Interviewer: The target is a bacterial ArsR family transcriptional regulator.

Its sequence: MDKITAITLFESLASGVRLDIYRLLVRQCNAGMVAGEIASTLDVPPTNLSFHLKALTQAGMLTVTQEGRYQRYRANLPQMLDLIAYLTEECCAGQPEQCLDPGTLSPCAPPVSSPESPIPTRSKS

The starting minibinder: MPDVFDELEGKSAEENIRILSRYLDELERLGVEGPFYGLHDVKAALADQYSRAGRYAERDRALRDGSRAASPEDRAHAREVERELRRAQ

The predicted pose of the binder on its target:
Amino acid sequence: MDKITAITLFESLASGVRLDIYRLLVRQCNAGMVAGEIASTLDVPPTNLSFHLKALTQAGMLTVTQEGRYQRYRANLPQMLDLIAYLTEECCAGQPEQCLDPGTLSPCAPPVSSPESPIPTRSKS
Amino acid sequence: MPDVFDELEGKSAEENIRILSRYLDELERLGVEGPFYGLHDVKAALADQYSRAGRYAERDRALRDGSRAASPEDRAHAREVERELRRAQ
């Protein structure tokens, strides 16, 4: 990955709405979502959403496939992993295992099990 | 730096028309375009706000400008926006 590509990816995410879209689609994994579902879930007007989806897709942060009359969007996680790799390729002067926990380097891995959390009650019970 | 489309959230159609028009004028004055949005995209976004404001002649003019996009992808997106706006009418 080169610097211009990395800047483009960062610019595509430099929006509160686009961050929300990307994170929503990451949670959907391979299932993805059609534009109408994204609009209703995030409460974003459909025409405004179409410009955000265009920006993310042109940058390469999303992929889109035609499904009959609908277009289905998915997070392009390989692209995000490439961006992360670009940013960290010289971590600790080429010793990334000293800076990073190797067990958490993949964002698609299930969280290292941490139901450490019985959650403090939020005063509902 | 806030995205121009983020600035539109929660505002009236007339306020958004002013925001997008200033942004379009600045891009034309500087001779630049954003990394994702061409001048035709900003005009398509103006068409959406003109439709919200009931200013349909201005909407139709802005839609014609958007449909003159150079790439097939840009033309397809412009037609999609036009289709959505006509359905709301």
């Amino acid at each position: 990955m080169d610097k211009i590509t990395a800047i483009t990816l960062f610019e595509s995410l430099a929006s509160g709405v686009r961050l929300d879209i990307y994170r929503l689609l990451v949670r959907q994994c391979n299932a993805g979502m059609v534009a109408g579902e994204i609009a209703s879930t995030l409460d974003v007007p459909p025409t405004n959403l179409s410009f955000h989806l265009k920006a993310l897709t042109q940058a390469g942060m999303l992929t889109v496939t035609q499904e009959g009359r609908y277009q289905r969007y998915r997070a392009n996680l390989p692209q995000m992993l490439d961006l992360i790799a670009y940013l960290t390729e010289e971590c600790c002067a080429g010793q990334p295992e000293q800076c990073l926990d190797p067990g958490t380097l993949s964002p698609c891995a299930p969280p290292v099990s941490s139901p450490e959390s019985p959650i403090p009650t939020r005063s509902k019970s | 730096m806030p995205d121009v489309f983020d600035e539109l959230e929660g505002k009236s159609a007339e306020e958004n028309i002013r925001i997008l028009s200033r942004y379009l004028d600045e891009l034309e004055r500087l001779g630049v375009e954003g990394p994702f949005y061409g001048l035709h995209d900003v005009k398509a976004a103006l068409a959406d706000q003109y439709s919200r404001a009931g200013r349909y002649a201005e909407r139709d003019r802005a839609l014609r400008d958007g449909s003159r996009a150079a790439s097939p992808e840009d033309r397809a997106h412009a037609r999609e926006v036009e289709r959505e706006l006509r359905r709301a009418q």

Designer: Every structure and outcome here comes from computation, with nothing measured in an assay.

Interviewer: The first design changes the binder's Y to L at position 37 and D to Q at position 74. Loop residue Y37 hydrogen-bonds to target R18 and the F51 backbone and lies against F51 and A55; D74, in helix 5, forms a salt bridge with target K54. True or false: this variant binds less tightly than the start.

Designer: True, as predicted binding goes. No reliable pose emerges, so contacts cannot tell us which replacement is responsible.

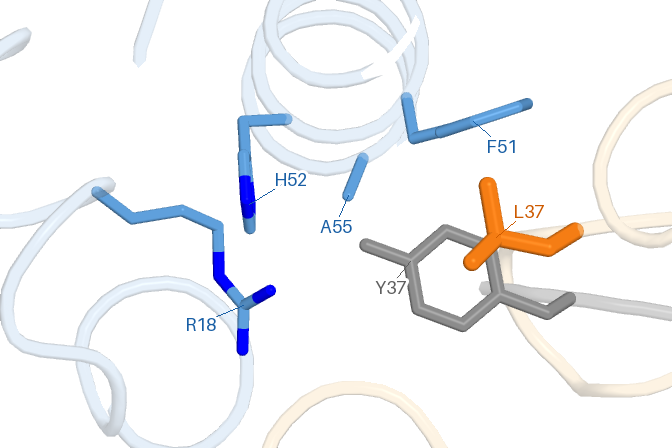
Y to L at position 37 (old side chain gray, new orange), with target R18, F51 and A55 in blue. In every panel, a dashed line is a polar contact in that particular model; the text follows the consensus of the predictions, so the two can differ.

Interviewer: Loop residue F36 touches target T8, E11, S12, A55 and A59. Is F to Y at position 36 affinity-enhancing, affinity-reducing or neutral?

Designer: Affinity-reducing, in the prediction. The binder's placement is uncertain, but the added hydroxyl may be awkward to bury.

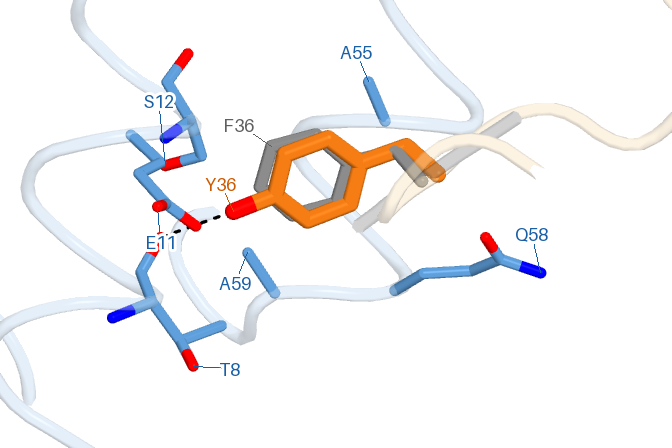
F to Y at position 36, with target T8, E11, S12 and A55.

Interviewer: D6, in helix 1, hydrogen-bonds to target S15 and the G16 backbone. Does D to I at position 6 improve binding, or is it a liability?

Designer: It is a predicted liability, so the start remains the current lead. There is no dependable pose, though isoleucine cannot supply those side-chain hydrogen bonds.

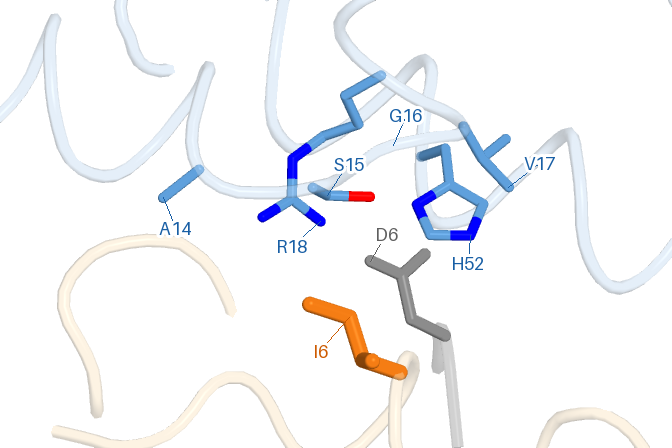
D to I at position 6, with target S15, G16 and R18.

Interviewer: In helix 3, A44 touches target F51, while A53 has no lasting target contact. For tighter binding, is a design with A to L at both positions 44 and 53 worth synthesizing?

Designer: Likely yes: predicted binding improves greatly, making this the current lead. L44 still meets target F51, and binder V81 gains contact with target T47, although binder D48 loses its hydrogen bond there. Leucine may cover the aromatic ring better, but neither replacement is tested alone.

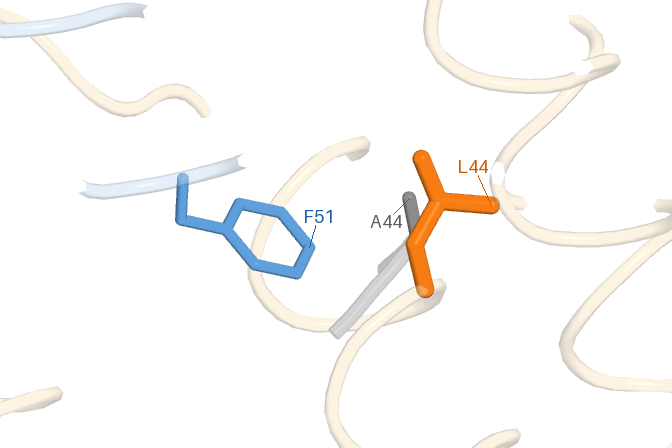
A to L at position 44, with target F51.

Interviewer: E84, in helix 5, only grazes target P46 and T47. Would E to M at position 84 be worth keeping?

Designer: Yes, modelled binding improves, and it is carried forward. M84 settles against both residues, while binder Y37 loses its bond to the target backbone. Methionine probably suits the proline ring and threonine methyl better than a carboxylate does.

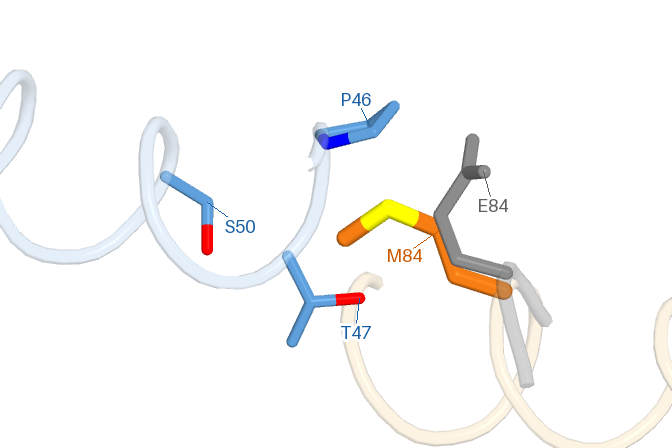
E to M at position 84, with target P46 and T47.

Interviewer: H77, in helix 5, hydrogen-bonds to target S50 and rests against S50, F51 and K54. True or false: H to W at position 77 weakens binding relative to the current lead.

Designer: True, computed binding is weaker. W77 touches target L53, K54 and Y73, suggesting that the double ring is too large for the space beside S50 and F51.

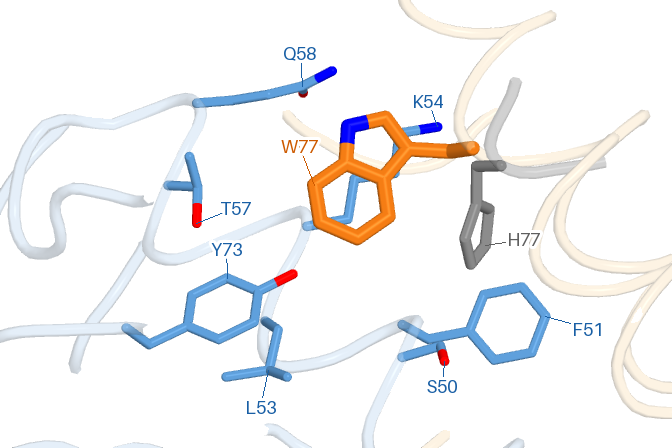
H to W at position 77, with target S50, F51, L53, K54 and Y73.

Interviewer: Loop residue D3 touches target S15 and forms a salt bridge with R18. How would you categorise D to A at position 3?

Designer: As strongly reducing predicted affinity. A3 has no stable target contact, and binder D6 loses its bond to target G16. The missing charge pair is the likely cause.

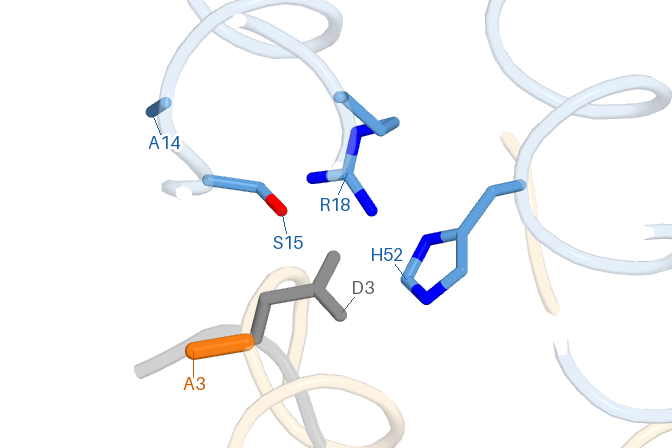
D to A at position 3, with target S15 and R18.

Interviewer: At that same salt bridge, does D to N at position 3 help or hurt?

Designer: It hurts predicted binding. N3 only brushes target R18, which pairs with binder D6 instead and loses its hydrogen bond to binder Y37. Asparagine is about aspartate's size, so the charge appears to matter.

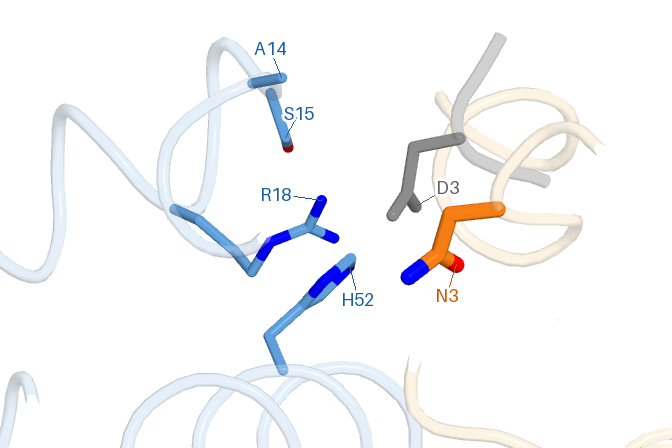
D to N at position 3, with target S15 and R18.

Interviewer: In the current lead, F36 still touches target T8, E11, S12, A55 and A59. Is F to Y at position 36 worth synthesizing in this background?

Designer: No, it is expected to bind worse. Y36 keeps target E11, S12 and A55 but loses T8 and A59, perhaps because the hydroxyl stops the ring from seating fully.

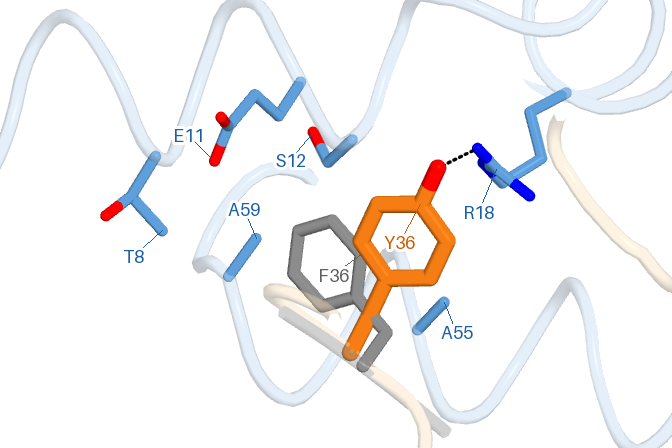
F to Y at position 36, with target T8, E11, S12, A55 and A59.

Interviewer: Back to H77, which sits against target S50, F51 and K54. Would H to L at position 77 be worth adopting?

Designer: No, modelled binding declines. L77 touches target S50 and F51 but loses both the hydrogen bond and the K54 contact. A branched side chain may span this surface less well than a flat ring.

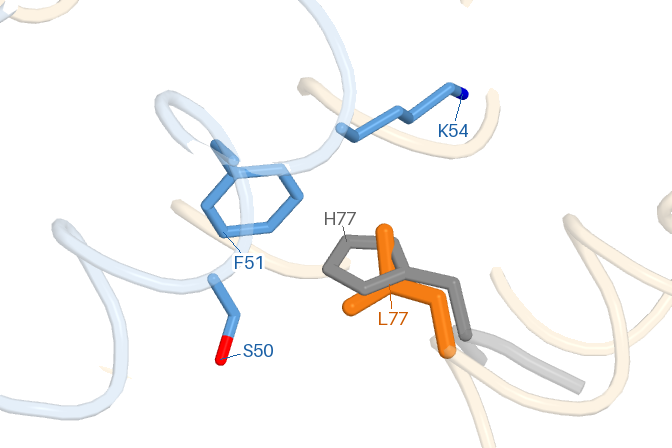
H to L at position 77, with target S50, F51 and K54.

Interviewer: D48, in helix 3, leans on target T47. True or false: D to N at position 48 loosens binding.

Designer: False; predicted binding is roughly equal, and the current lead stands. N48 keeps that contact, so the charge seems unnecessary here.

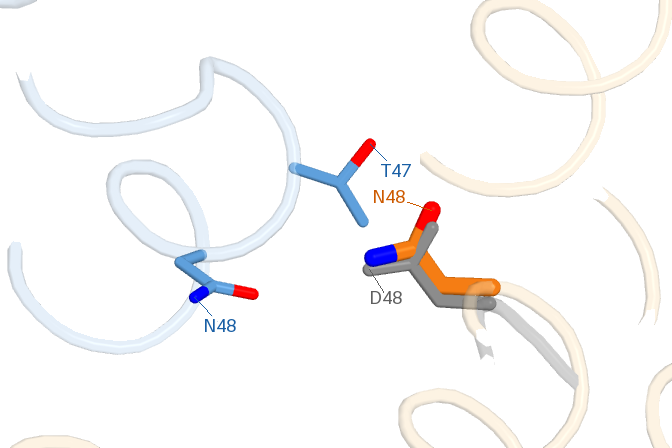
D to N at position 48, with target T47 and N48.

Interviewer: Loop residue E9 touches target V17. Which category fits E to M at position 9?

Designer: Affinity-enhancing, by prediction, and this design becomes the current lead. M9 reaches target V44 and P45, while binder D6 picks up target V17 and the binder's F5 backbone hydrogen-bonds to target N48. A flexible nonpolar side chain plausibly suits that valine and proline patch.

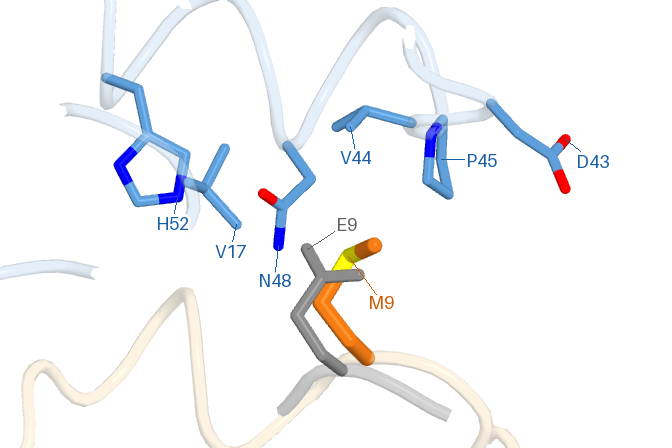
E to M at position 9, with target V17, V44 and P45.

Interviewer: H77 now hydrogen-bonds to both the side chain and backbone of target S50. Is H to F at position 77 an improvement or a liability?

Designer: Neither; it is computed to be neutral, so histidine stays. F77 covers target S50, F51 and K54 without those bonds. Taken with tryptophan and leucine, this suggests that a modestly sized ring matters most.

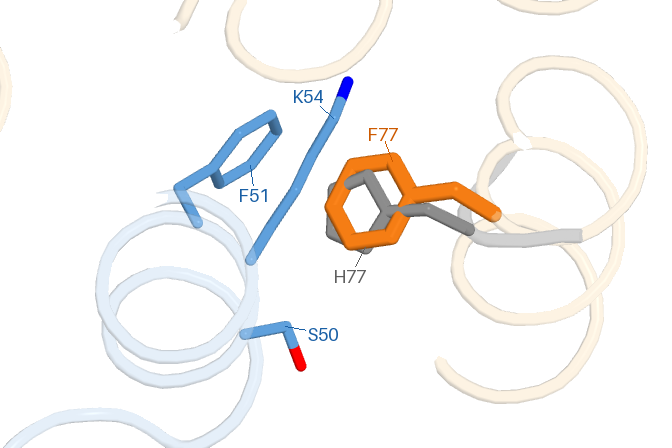
H to F at position 77, with target S50, F51 and K54.

Interviewer: D6 now hydrogen-bonds to target S15, G16 and H52, and V81, in helix 5, touches target T47 and F51. Is a design combining D to T at position 6 with V to F at position 81 worth making?

Designer: No, it is predicted to bind worse. T6 retains only the bond to target S15, while F81 keeps valine's partners. The thinner polar network could explain the decline, but so could the added bulk.

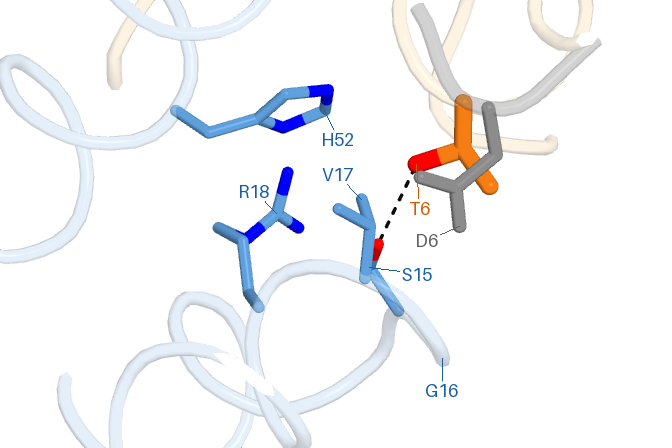
D to T at position 6, with target S15, G16 and H52.

Interviewer: Y37 hydrogen-bonds to target R18 and lies against F51 and A55. Would Y to I at position 37 be worth keeping?

Designer: No, predicted binding falls sharply. I37 makes no lasting target contact, probably because it lacks both tyrosine's reach and its hydroxyl.

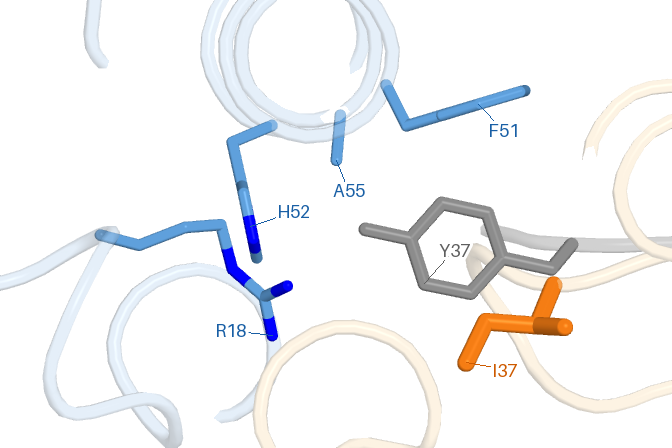
Y to I at position 37, with target R18, F51 and A55.

Interviewer: R52, in helix 3, just skims target P45. True or false: R to P at position 52 weakens binding.

Designer: False; modelled binding is about equal, and arginine stays. P52 makes no consistent target contact. Proline can disrupt helices, but here there seems to be little binding contribution to lose.

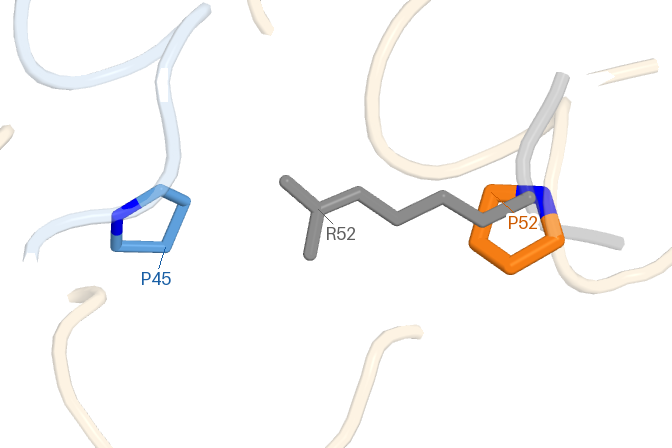
R to P at position 52, with target P45.

Interviewer: L44 presses against target F51. How would you classify L to S at position 44?

Designer: As a large loss of predicted affinity. S44 still touches target F51, but a small polar side chain presumably shields that ring poorly. Keeping a contact does not guarantee keeping its value.

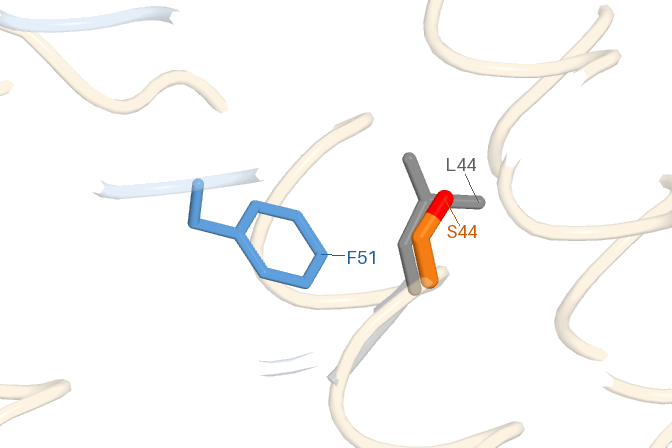
L to S at position 44, with target F51.

Interviewer: D74 has its salt bridge to target K54 and a hydrogen bond to Q58. Does D to A at position 74 help or hinder?

Designer: Neither, in the prediction, so the current lead is unchanged. A74 loses both interactions. They may be worth little because binder D41 also pairs with target K54.

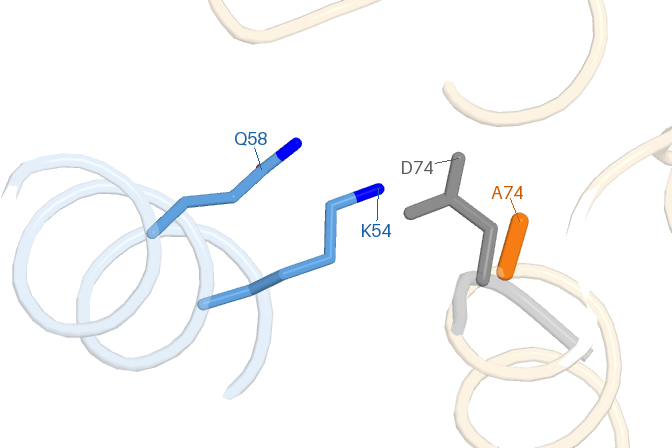
D to A at position 74, with target K54 and Q58.

Interviewer: F5, in helix 1, touches target F51 and H52, and its backbone bonds to target N48; loop residue G34 has no regular target contact. Is F to M at position 5, together with G to D at position 34, worth synthesizing?

Designer: Likely yes: predicted binding improves, and both are kept. M5 retains target N48 and F51 but loses H52, and D34 gains no steady partner. The contacts do not explain the gain, and neither replacement can claim it alone.

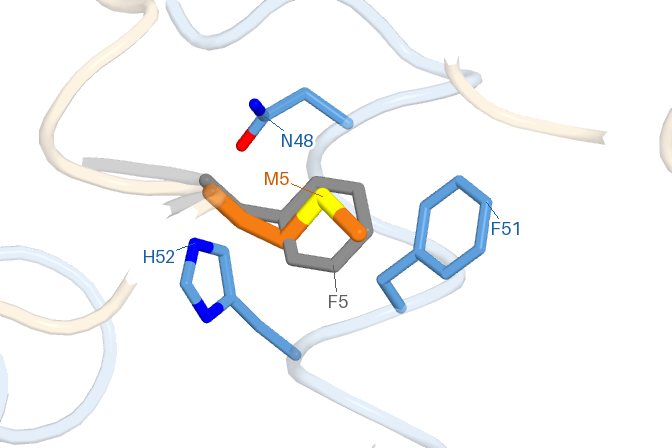
F to M at position 5, with target N48, F51 and H52.

Interviewer: Which design is best overall?

Designer: That last one, predicted to bind far better than the start. It carries methionine at positions 5, 9 and 84, aspartate at 34, and leucine at 44 and 53.

Its sequence: MPDVMDELMGKSAEENIRILSRYLDELERLGVEDPFYGLHDVKLALADQYSRLGRYAERDRALRDGSRAASPEDRAHAREVERMLRRAQ

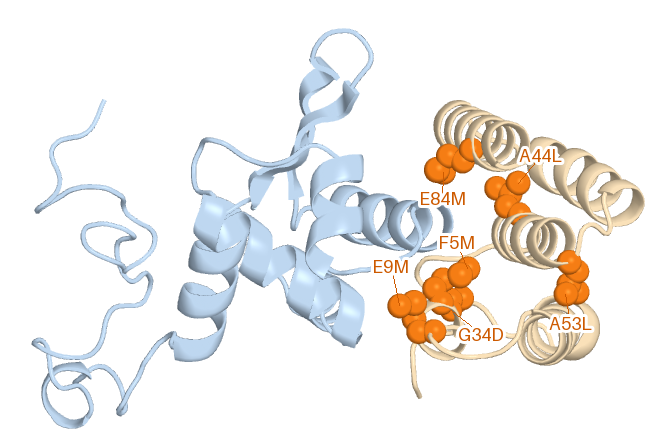
The final complex, with the target pale blue, the binder pale orange and side chains that differ from the start as orange spheres.

Interviewer: What does this target want from a binder?

Designer: The predictions favor nonpolar cover for target F51, which binder M5, Y37, D41, L44, A45 and H77 surround. Position 44 does well with leucine, and position 77 with a single ring, histidine or phenylalanine. Around target S15 and R18, they favor polar partners: a negative charge at binder position 3, aspartate at 6 and tyrosine at 37. They also prefer phenylalanine at 36, and methionine over glutamate at 9 and 84, against the target stretch from V44 to T47.

Binder positions 48, 52 and 74 tolerate the single replacements tried. The predictions argue against removing the charge at 3, adding a hydroxyl at 36, shrinking 44 to serine, using tryptophan or leucine at 77, or putting aliphatic side chains at 6 or 37.